The surface this binder covers on Rex, a redox-sensing transcriptional repressor from Eubacteriales, is made up of short strands, the loops beside them and parts of nearby helices. It offers exposed backbone, acidic and basic side chains, and a few aromatic and aliphatic ones.

The target sequence: MEQGCLSRATMGRLPGYLTYLRSLPDDTRYISAAAIARALSLGEVQVRKDLSAVCGTGKPRVGYERAVLAAAIECRLGVHTGCEAVLVGAGRLGMALLGFGGFAEYGIEIACAFDADPAKISRRVLPLSDLPSYCRLHQVQIGIITVPPDAAQETADLLVGSGIRAIWCFAPVRLELPRGVTVRYENMALSLAHLHQAITHTS

The starting binder, a nanobody of 117 residues: QVQLQESGGGLVQPGGSLRLSCAASGFTLDDYISRWYRQAPGEEREFVAFIGWSGRVKNYADSVKGRFTISRDNGKNTLYLQMNSLKPEDTAVYFCVARLGTPDESWGQGTQVTVSS

This is the structural model for those sequences.
């Protein structure tokens, strides 16, 4: 039987469960949903629902075998089928994303950034000219675009030509992409503006 | 100086196991993604596995999934590849690659793994 998709809320809680399980003494073999709920200040019903969705029903009176539960959580987070991403545009936003460690909790590693500006080259920022060979050698799956709008399409074309089939685009432009390429757009300024409008539209 | 030293290769029968090691010096492994590649005679280098800089994100080539395990001991600054259920097609020179590098960053010298009866 295939496992269904986990809700976004359940996925968001899984890293916390895993961290707690890993913090336990090596000789702790079983852990209950109640113990997890207490440790993380979560509702026990919620924890039971999450763990059931990941690993099925625990054993009565004993709960879950810690190693089995941790492995199931790792599997659902994708940390053993991990995804390597690269980033193009080593400006302020790009460097912030490169330094953010939270993606690893969901099986994603941003390996490095690429930039055309020689002044930007560093230990973790490679020349843009290296991108095609890097992506083919290391089987990179995701490209992240943080270049200015006027360079976004050219960057997307380069990524796709390098074998990338998934793009996360922070540039405020619409990309022209071939079939089979998945794209997600982020516009943080618009999101914040929408929040501002929401607080000004009380009826 | 940055150096990578692979070891642990050898001759093994089909179904056997080997553990490869890659000792790094001159840099800290957990600052980078670390990888294993292999190359059979007359073939291009082939991706085998990677481990992310956090140590938590891993992936493997389809041909080795379920049989090989990548790991890293940060205390010893050493990358490992545990190879179980070895097959003749796993015969190759195995290379560790660490650090995000320019095209001219050198790889390790490699360690030979031969799987034959």
């Amino acid at each position: 039987m295939e496992q269904g998709c986990l809700s976004r809320a359940t996925m968001g809680r899984l890293p916390g469960y895993l961290t707690y399980l890993r913090s336990l003494p090596d000789d702790t073999r079983y852990i209950s949903a109640a113990a997890i709920a207490r440790a993380l200040s979560l509702g026990e019903v919620q924890v039971r629902k999450d763990l059931s969705a990941v690993c099925g029903t625990g054993k009565p009176r004993v709960g879950y075998e810690r190693a089995v539960l941790a492995a199931a959580i790792e599997c659902r987070l994708g940390v053993h089928t991990g995804c390597e991403a690269v980033l193009v545009g080593a400006g302020r936003l790009g460097m912030a994303l490169l330094g953010f460690g939270g993606f690893a909790e969901y099986g994603i590693e941003i390996a490095c950034a690429f930039d055309a500006d020689p002044a930007k080259i560093s230990r973790r920022v490679l020349p843009l000219s290296d991108l095609p060979s890097y992506c083919r050698l290391h089987q990179v799956q995701i490209g992240i675009i943080t270049v200015p709008p006027d360079a976004a399409q050219e960057t997307a074309d380069l990524l796709v030509g390098s074998g990338i089939r998934a793009i996360w685009c922070f540039a405020p432009v619409r990309l022209e992409l071939p079939r089979g390429v998945t794209v997600r757009y982020e516009n943080m300024a618009l999101s914040l503006a929408h929040l501002h409008q929401a607080i000004t539209h009380t009826s | 100086q940055v150096q990578l030293q692979e070891s642990g290769g050898g001759l093994v029968q089909p179904g056997g196991s080997l553990r490869l090691s890659c000792a790094a010096s001159g840099f800290t492994l957990d600052d980078y993604i670390s990888r294993w590649y292999r190359q059979a005679p007359g073939e291009e280098r082939e991706f085998v596995a990677f481990i992310g800089w956090s140590g938590r994100v891993k992936n493997y080539a389809d041909s080795v999934k379920g049989r090989f395990t990548i790991s890293r001991d940060n205390g010893k600054n050493t990358l490992y590849l545990q190879m179980n259920s070895l097959k003749p097609e796993d015969t190759a020179v195995y290379f560790c690659v660490a650090r995000l590098g320019t095209p001219d960053e050198s790889w390790g010298q490699g360690t030979q793994v031969t799987v034959s009866s």

Numbering runs sequentially along each chain rather than by an antibody scheme. Nothing is measured in a laboratory: structures and outcomes alike are computed. Every mutation is in the binder, and each trial is made from and compared with the best design so far, the incumbent.

Trial 1 builds Tyr32Asp and Lys58Ser into the starting design, giving a far weaker predicted binder. In CDR1, Tyr32 rests against target Arg123; in CDR2, Lys58 pairs its backbone with target Val79, Thr81 and Gly82. The variant has no reliable docking position. Serine keeps the same backbone groups, so the lost ring is the easier suspect, though the two mutations cannot be separated.

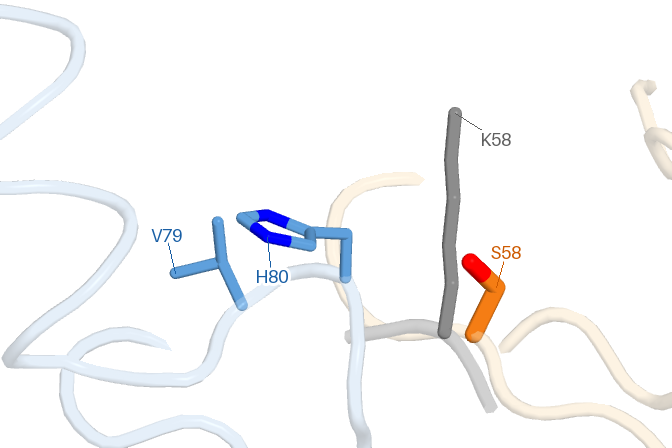
Lys58Ser near target Val79 and His80, with the old side chain gray, the new one orange and target residues blue. In every panel, a dashed line is a polar contact in that particular model; the text counts only contacts that most of the models share.

If Phe50Tyr and Arg56Met are introduced, as in trial 2, binding is predicted to weaken sharply. Both lie in CDR2, where Phe50 leans on target Gly82 and Glu84, and Arg56 sits near the like-charged target Arg22. Removing that repulsion sounds helpful, yet no convincing complex forms. The added hydroxyl at 50 may not fit.

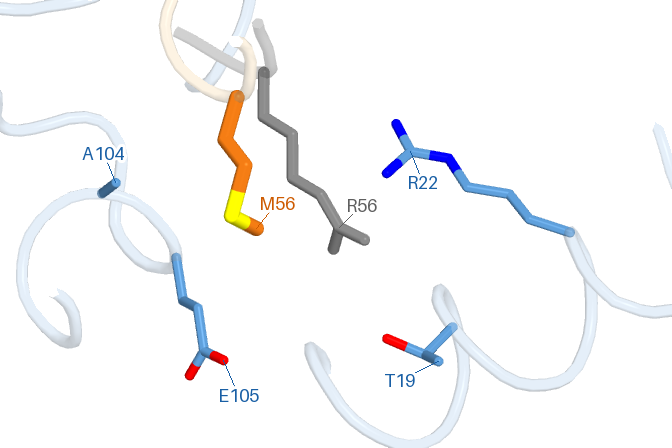
Arg56Met with target Thr19, Arg22, Ala104 and Glu105.

The trial 3 variant, Ser54Asn with Asn59Asp and Gly101Asp, probably binds far worse. Ser54 hydrogen-bonds to target Glu109, Asn59 to the backbone of target Gly82, and Gly101 in CDR3 has no stable partner. The variant's placement is uncertain. Aspartate cannot donate a hydrogen bond as asparagine does, which may matter at 59.

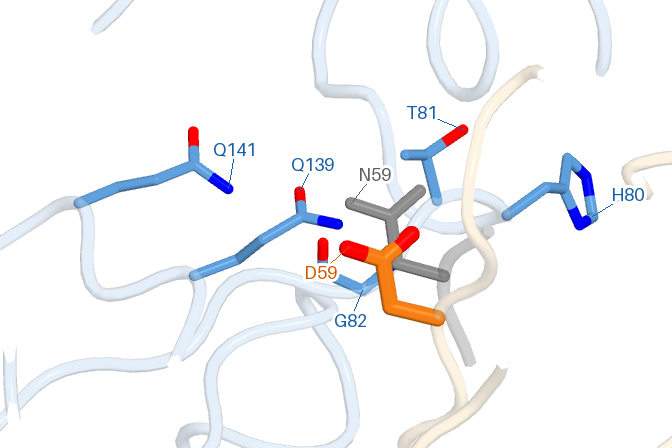
Asn59Asp with target His80, Thr81, Gly82, Gln139 and Gln141.

Trial 4 combines Asn59Asp, Leu100Ile and Gly101Pro, and the variant is expected to associate much less readily. Leu100 only grazes the target around Ala111, Arg123 and Tyr134. Again no dependable complex emerges. The recurring Asn59Asp is suspect, but proline could also restrict the shape of CDR3.

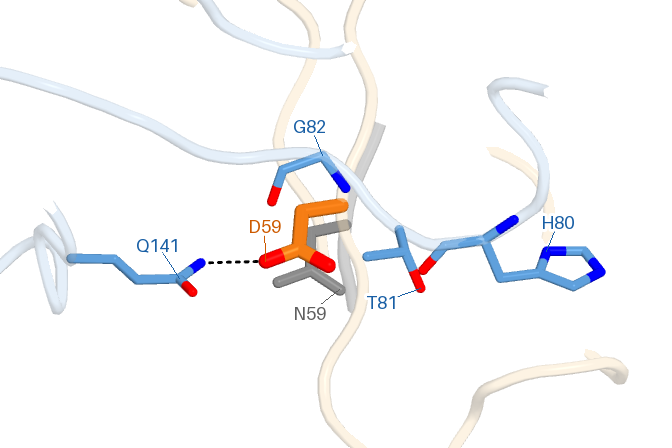
Asn59Asp with target His80, Thr81, Gly82 and Gln141.

The predicted outcome of trial 5, Val57Ile with Leu100Ala, is a large loss of binding. Val57 nestles among target Gly82, Ala104, Gly107 and Glu109, while Leu100 makes little contact. The variant finds no settled position. Packing against glycines brings a side chain close to the backbone, perhaps leaving no room for isoleucine's extra carbon.

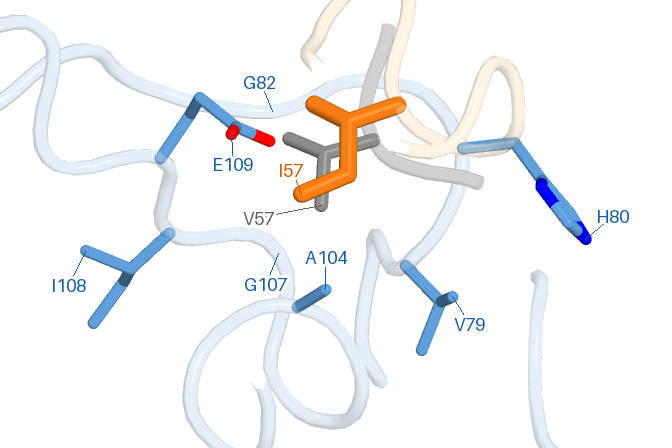
Val57Ile with target Gly82, Ala104, Gly107 and Glu109.

Trial 6 builds in Phe50Val and Leu100Asp, and the result is computed to be much the weaker binder. Valine removes the ring lying over target Gly82 and Glu84, and aspartate puts a charge at a marginal contact. Without a trustworthy complex, lost packing at 50 is only a plausible explanation.

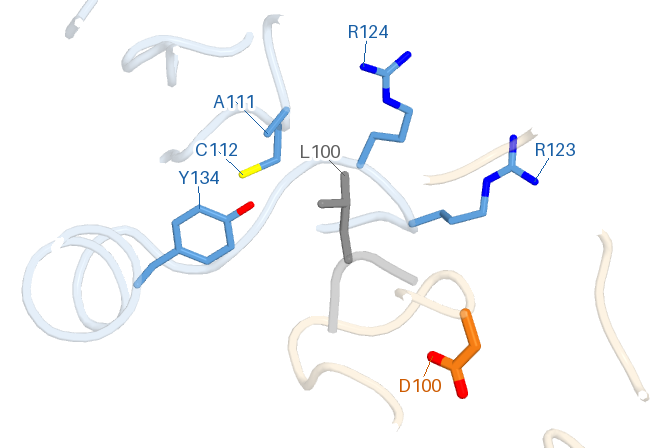
Leu100Asp, laid onto the incumbent's pose, with target Ala111, Arg123, Arg124 and Tyr134.

If trial 7's Tyr32His and Ile33Tyr are introduced, binding is expected to drop steeply. These CDR1 neighbours cover target Arg123 and target Glu84 and Ala111, respectively. The variant cannot be placed with confidence; a bulky tyrosine may crowd the space that isoleucine fills.

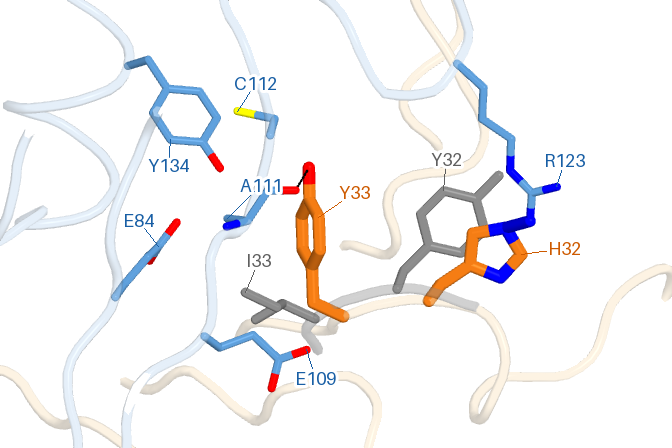
Ile33Tyr and Tyr32His with target Glu84, Glu109, Ala111 and Arg123.

The trial 8 variant, Trp53Arg with Lys58Thr and Leu100Gly, probably binds far better. In CDR2, Trp53 hydrogen-bonds to target Glu109 and lies against it and Arg124. Arg53 forms a salt bridge with Glu109 and hydrogen-bonds to the target backbone at Leu98, Ile110 and Ala111. A long, positive side chain rich in donors suits an acid surrounded by carbonyls, apparently despite target Arg124 nearby. Thr58 keeps the backbone pairing only with target Gly82, Gly100 just brushes target Tyr134, and binder Arg56 is no longer close to target Arg22. Arg53 is the likeliest contributor, though it is not tested alone. All three mutations pass into the new incumbent.

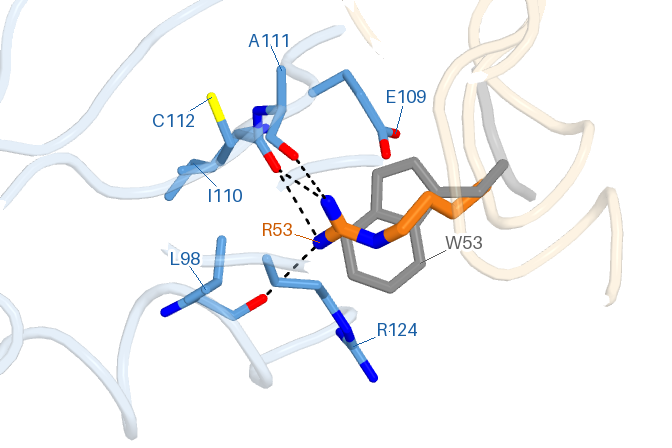
Trp53Arg with target Leu98, Glu109, Ile110, Ala111 and Arg124.

Trial 9 alters CDR3 with Arg99Asp, Gly100Phe and Thr102Ser, and the variant is predicted to associate less readily. Arg99 has no steady partner; Asp99 gains a hydrogen bond to target Tyr134 but approaches the like-charged target Glu84. Phe100 hardly reaches target Arg123, and Ser102 gives up threonine's contact with target Asp130. Binder Asp31 also loses its salt bridge to target Arg123. Repulsion and lost contacts seem to outweigh the gains, which include some framework packing.

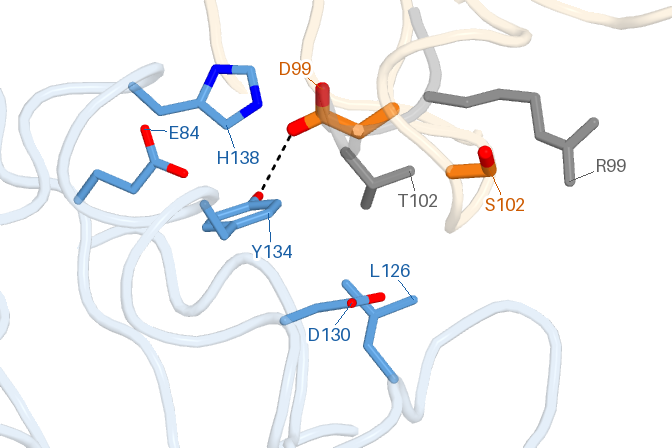
Arg99Asp and Thr102Ser with target Glu84, Asp130, Tyr134 and His138.

The computed outcome of trial 10, Ile33Gln with Gly52Arg, is a heavy loss of binding. Ile33 sits against target Glu84, Glu109 and Ala111, and Gly52 skims Glu109. No credible complex results. Arginine complements these acids in charge, but there may be no space for it where glycine stands.

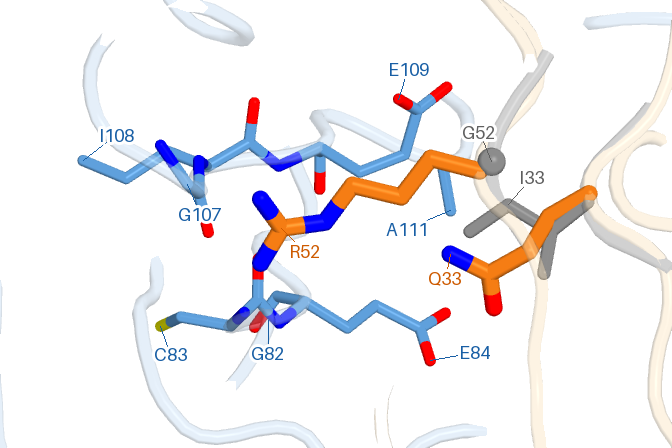
Ile33Gln and Gly52Arg, laid onto the incumbent's pose, with target Glu84, Glu109 and Ala111.

Trial 11 builds Arg53Trp and Thr58Lys from the incumbent, making a weaker predicted binder. This restores both starting residues while keeping Gly100. Trp53 still hydrogen-bonds to target Glu109 but loses the salt bridge and the bonds to target Leu98, Ile110 and Ala111. Lys58 regains backbone pairing with target Val79, and Ser54 its bond to Glu109, without making up the difference. Arg53 and Thr58 therefore appear to help as a pair.

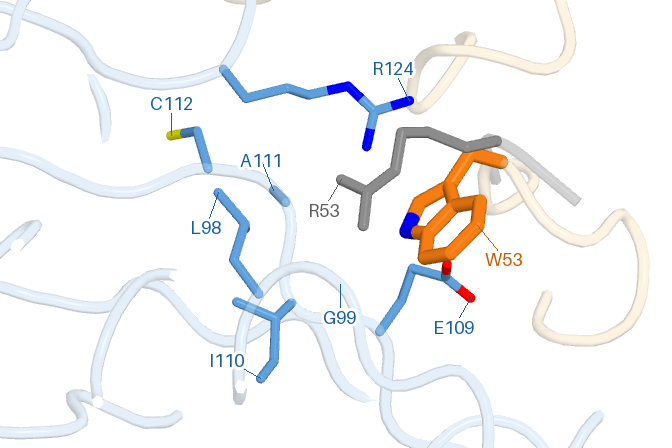
Arg53Trp with target Leu98, Glu109, Ile110 and Ala111.

If Tyr32Phe and Asn59Leu are introduced, as in trial 12, modelled binding falls sharply. Phenylalanine keeps a ring for target Arg123 but drops the hydroxyl, while leucine cannot reproduce Asn59's side-chain hydrogen bonding beside target Gly82. The variant has no reliable placement, and either change could be responsible.

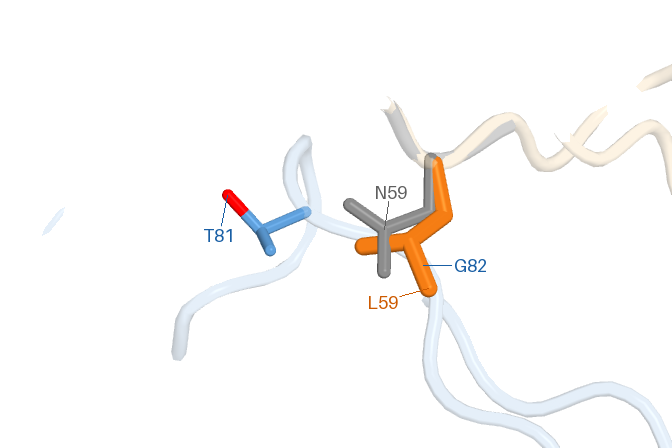
Asn59Leu, laid onto the incumbent's pose, with target Thr81 and Gly82.

The trial 13 variant, Ile33Lys with Ser54Asp and Thr102Ser, probably binds much worse. Ile33 packs between target acids, Ser54 lightly meets target Ala104, and Thr102 rests on target Asp130. No clear complex forms. Like tyrosine and glutamine before it, lysine may be a poor substitute for isoleucine's compact shape.

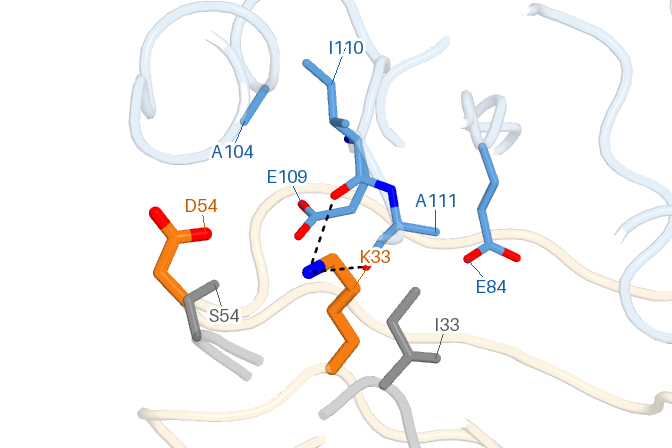
Ile33Lys and Ser54Asp with target Glu84, Ala104, Glu109 and Ala111.

Trial 14 brings together Tyr32Met, Gly52Leu and Arg53Lys, and the variant is expected to associate far less readily. Methionine removes the ring at target Arg123, and leucine adds bulk beside target Glu109. Lysine keeps the charge at 53 but lacks arginine's broad array of donors for the target backbone. With no settled complex, these remain possibilities.

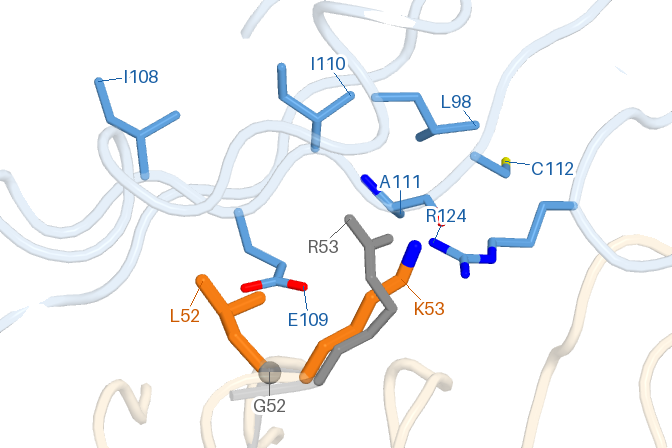
Arg53Lys and Gly52Leu, laid onto the incumbent's pose, with target Leu98, Glu109, Ile110 and Ala111.

The predicted outcome of trial 15, Arg35Leu with Ser54Met, is a large loss of binding. Arg35 in CDR1 forms a salt bridge with target Glu84 and hydrogen-bonds to target Tyr134 and His138; leucine can do neither. The variant's position is unresolved. Since Ser54 scarcely meets the target, losing Arg35 is the likelier cause.

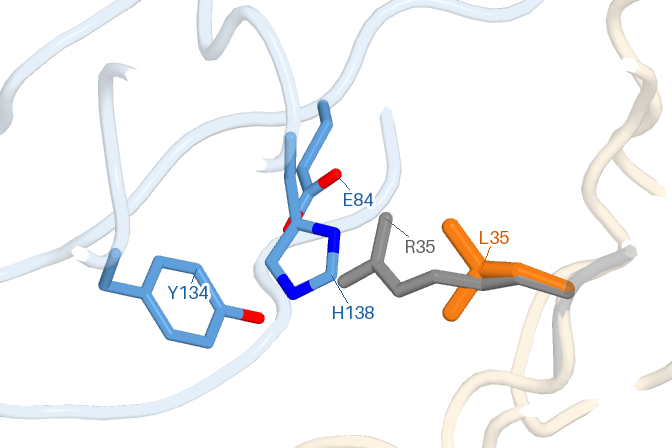
Arg35Leu, laid onto the incumbent's pose, with target Glu84, Tyr134 and His138.

Trial 16 builds in Asp31Glu and Pro103Glu, giving a stronger predicted binder. The mutated residues' contacts do not explain this. Glu31 in CDR1 trades a salt bridge with target Arg123 for a faint touch on Arg124, and Glu103 in CDR3 loses proline's slight contact with target Asp130 and Ser133. Elsewhere, binder Thr58 gains backbone pairing with target Val79 and a hydrogen bond to His80, so the benefit may be indirect, even though binder Arg56 again nears target Arg22. Both mutations join the incumbent.

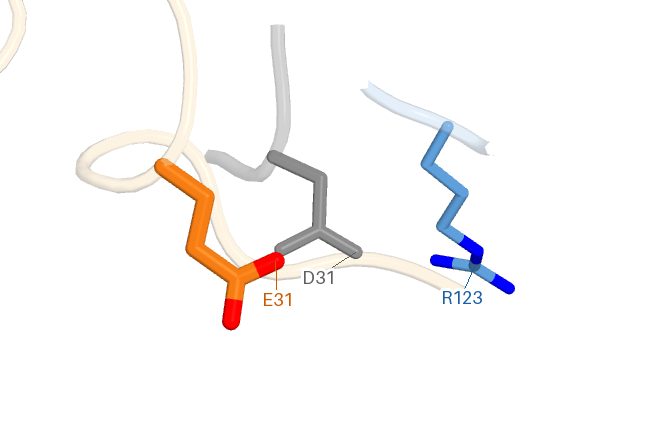
Asp31Glu with target Arg123.

If trial 17's Tyr32Phe and Phe50Ser are introduced, binding is predicted to weaken greatly. Phe32 still lies on target Arg123 and also reaches Arg124, but Ser50 loses the packing on target Gly82 and Glu84. Binder Thr58 also loses its bonds to target Val79, His80 and Thr81, suggesting that Phe50 helps seat CDR2 against this loop.

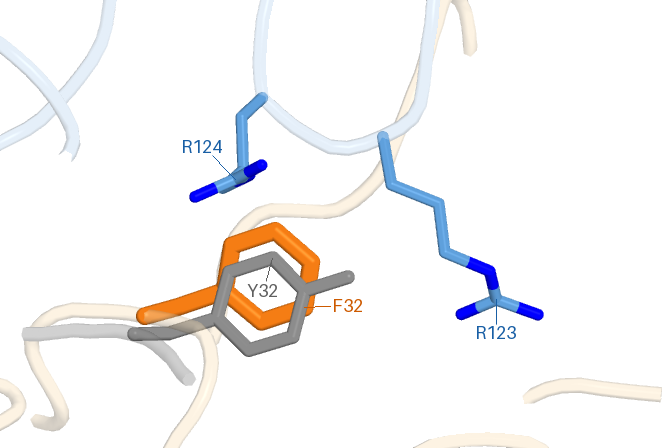
Tyr32Phe with target Arg123 and Arg124.

The trial 18 variant, Tyr32Asp with Arg53Leu and Thr58Phe, probably binds far worse. Asp32 loses touch with target Arg123 despite their opposite charges. Leu53 keeps only its backbone bond to target Glu109, and Phe58 only its pairing with target Gly82. The binder shifts, and CDR3 loses contacts with target Tyr134 and His138, consistent with several anchors loosening together.

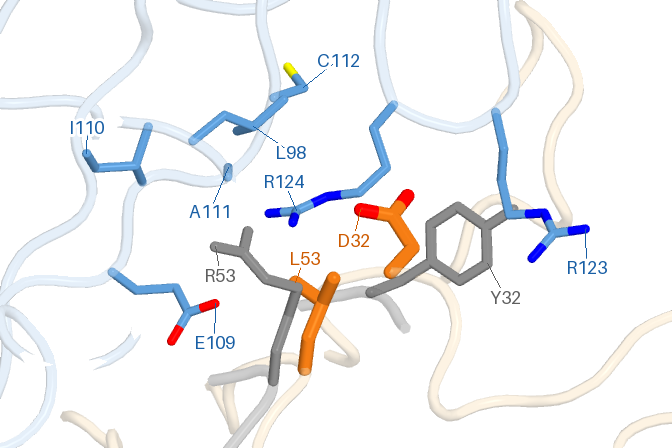
Arg53Leu and Tyr32Asp with target Leu98, Glu109, Ile110 and Arg123.

The best design overall is that of trial 16, carrying Asp31Glu, Trp53Arg, Lys58Thr, Leu100Gly and Pro103Glu. It is predicted to bind far better than the start, with a confidently modelled interface.

Its sequence: QVQLQESGGGLVQPGGSLRLSCAASGFTLDEYISRWYRQAPGEEREFVAFIGRSGRVTNYADSVKGRFTISRDNGKNTLYLQMNSLKPEDTAVYFCVARGGTEDESWGQGTQVTVSS

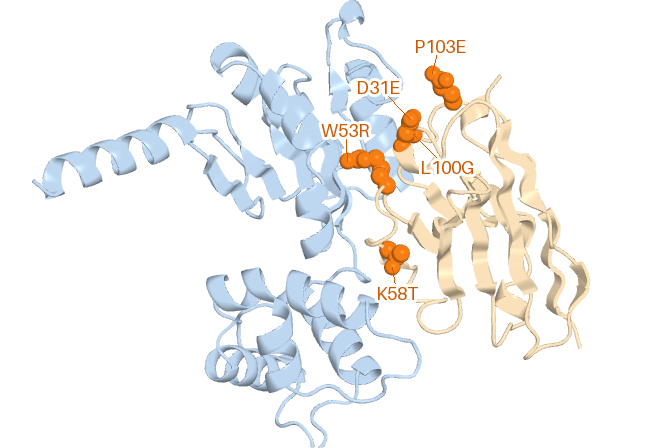
The whole final complex, with the target pale blue, the binder pale orange and side chains that differ from the start as orange spheres.

Every trial changes several residues, so lessons about single positions are inferences. The predictions favor a binder that meets the target's acids with arginines: Arg35 for target Glu84, Tyr134 and His138, and Arg53 for target Glu109 and the neighbouring backbone. Along the target loop from Val79 to Gly82, they favor the hydrogen bonding of binder Thr58 and Asn59, flanked by Phe50 and a compact Val57. Binder Tyr32 supplies a ring for target Arg123, and Ile33 a branched hydrophobe for target Glu84 and Ala111. Framework Tyr37 and Trp107, with Gly100 and Thr102 in CDR3, cover the target helix bearing Tyr134, Leu137 and His138.

The predictions argue against adding bulk at binder positions 52 and 57, replacing Phe50 or Ile33, removing the hydrogen-bond donors at 35, 53 or 59, and placing an acid near target Glu84. On this surface, complementary charge seems to help only when the side chain also fits.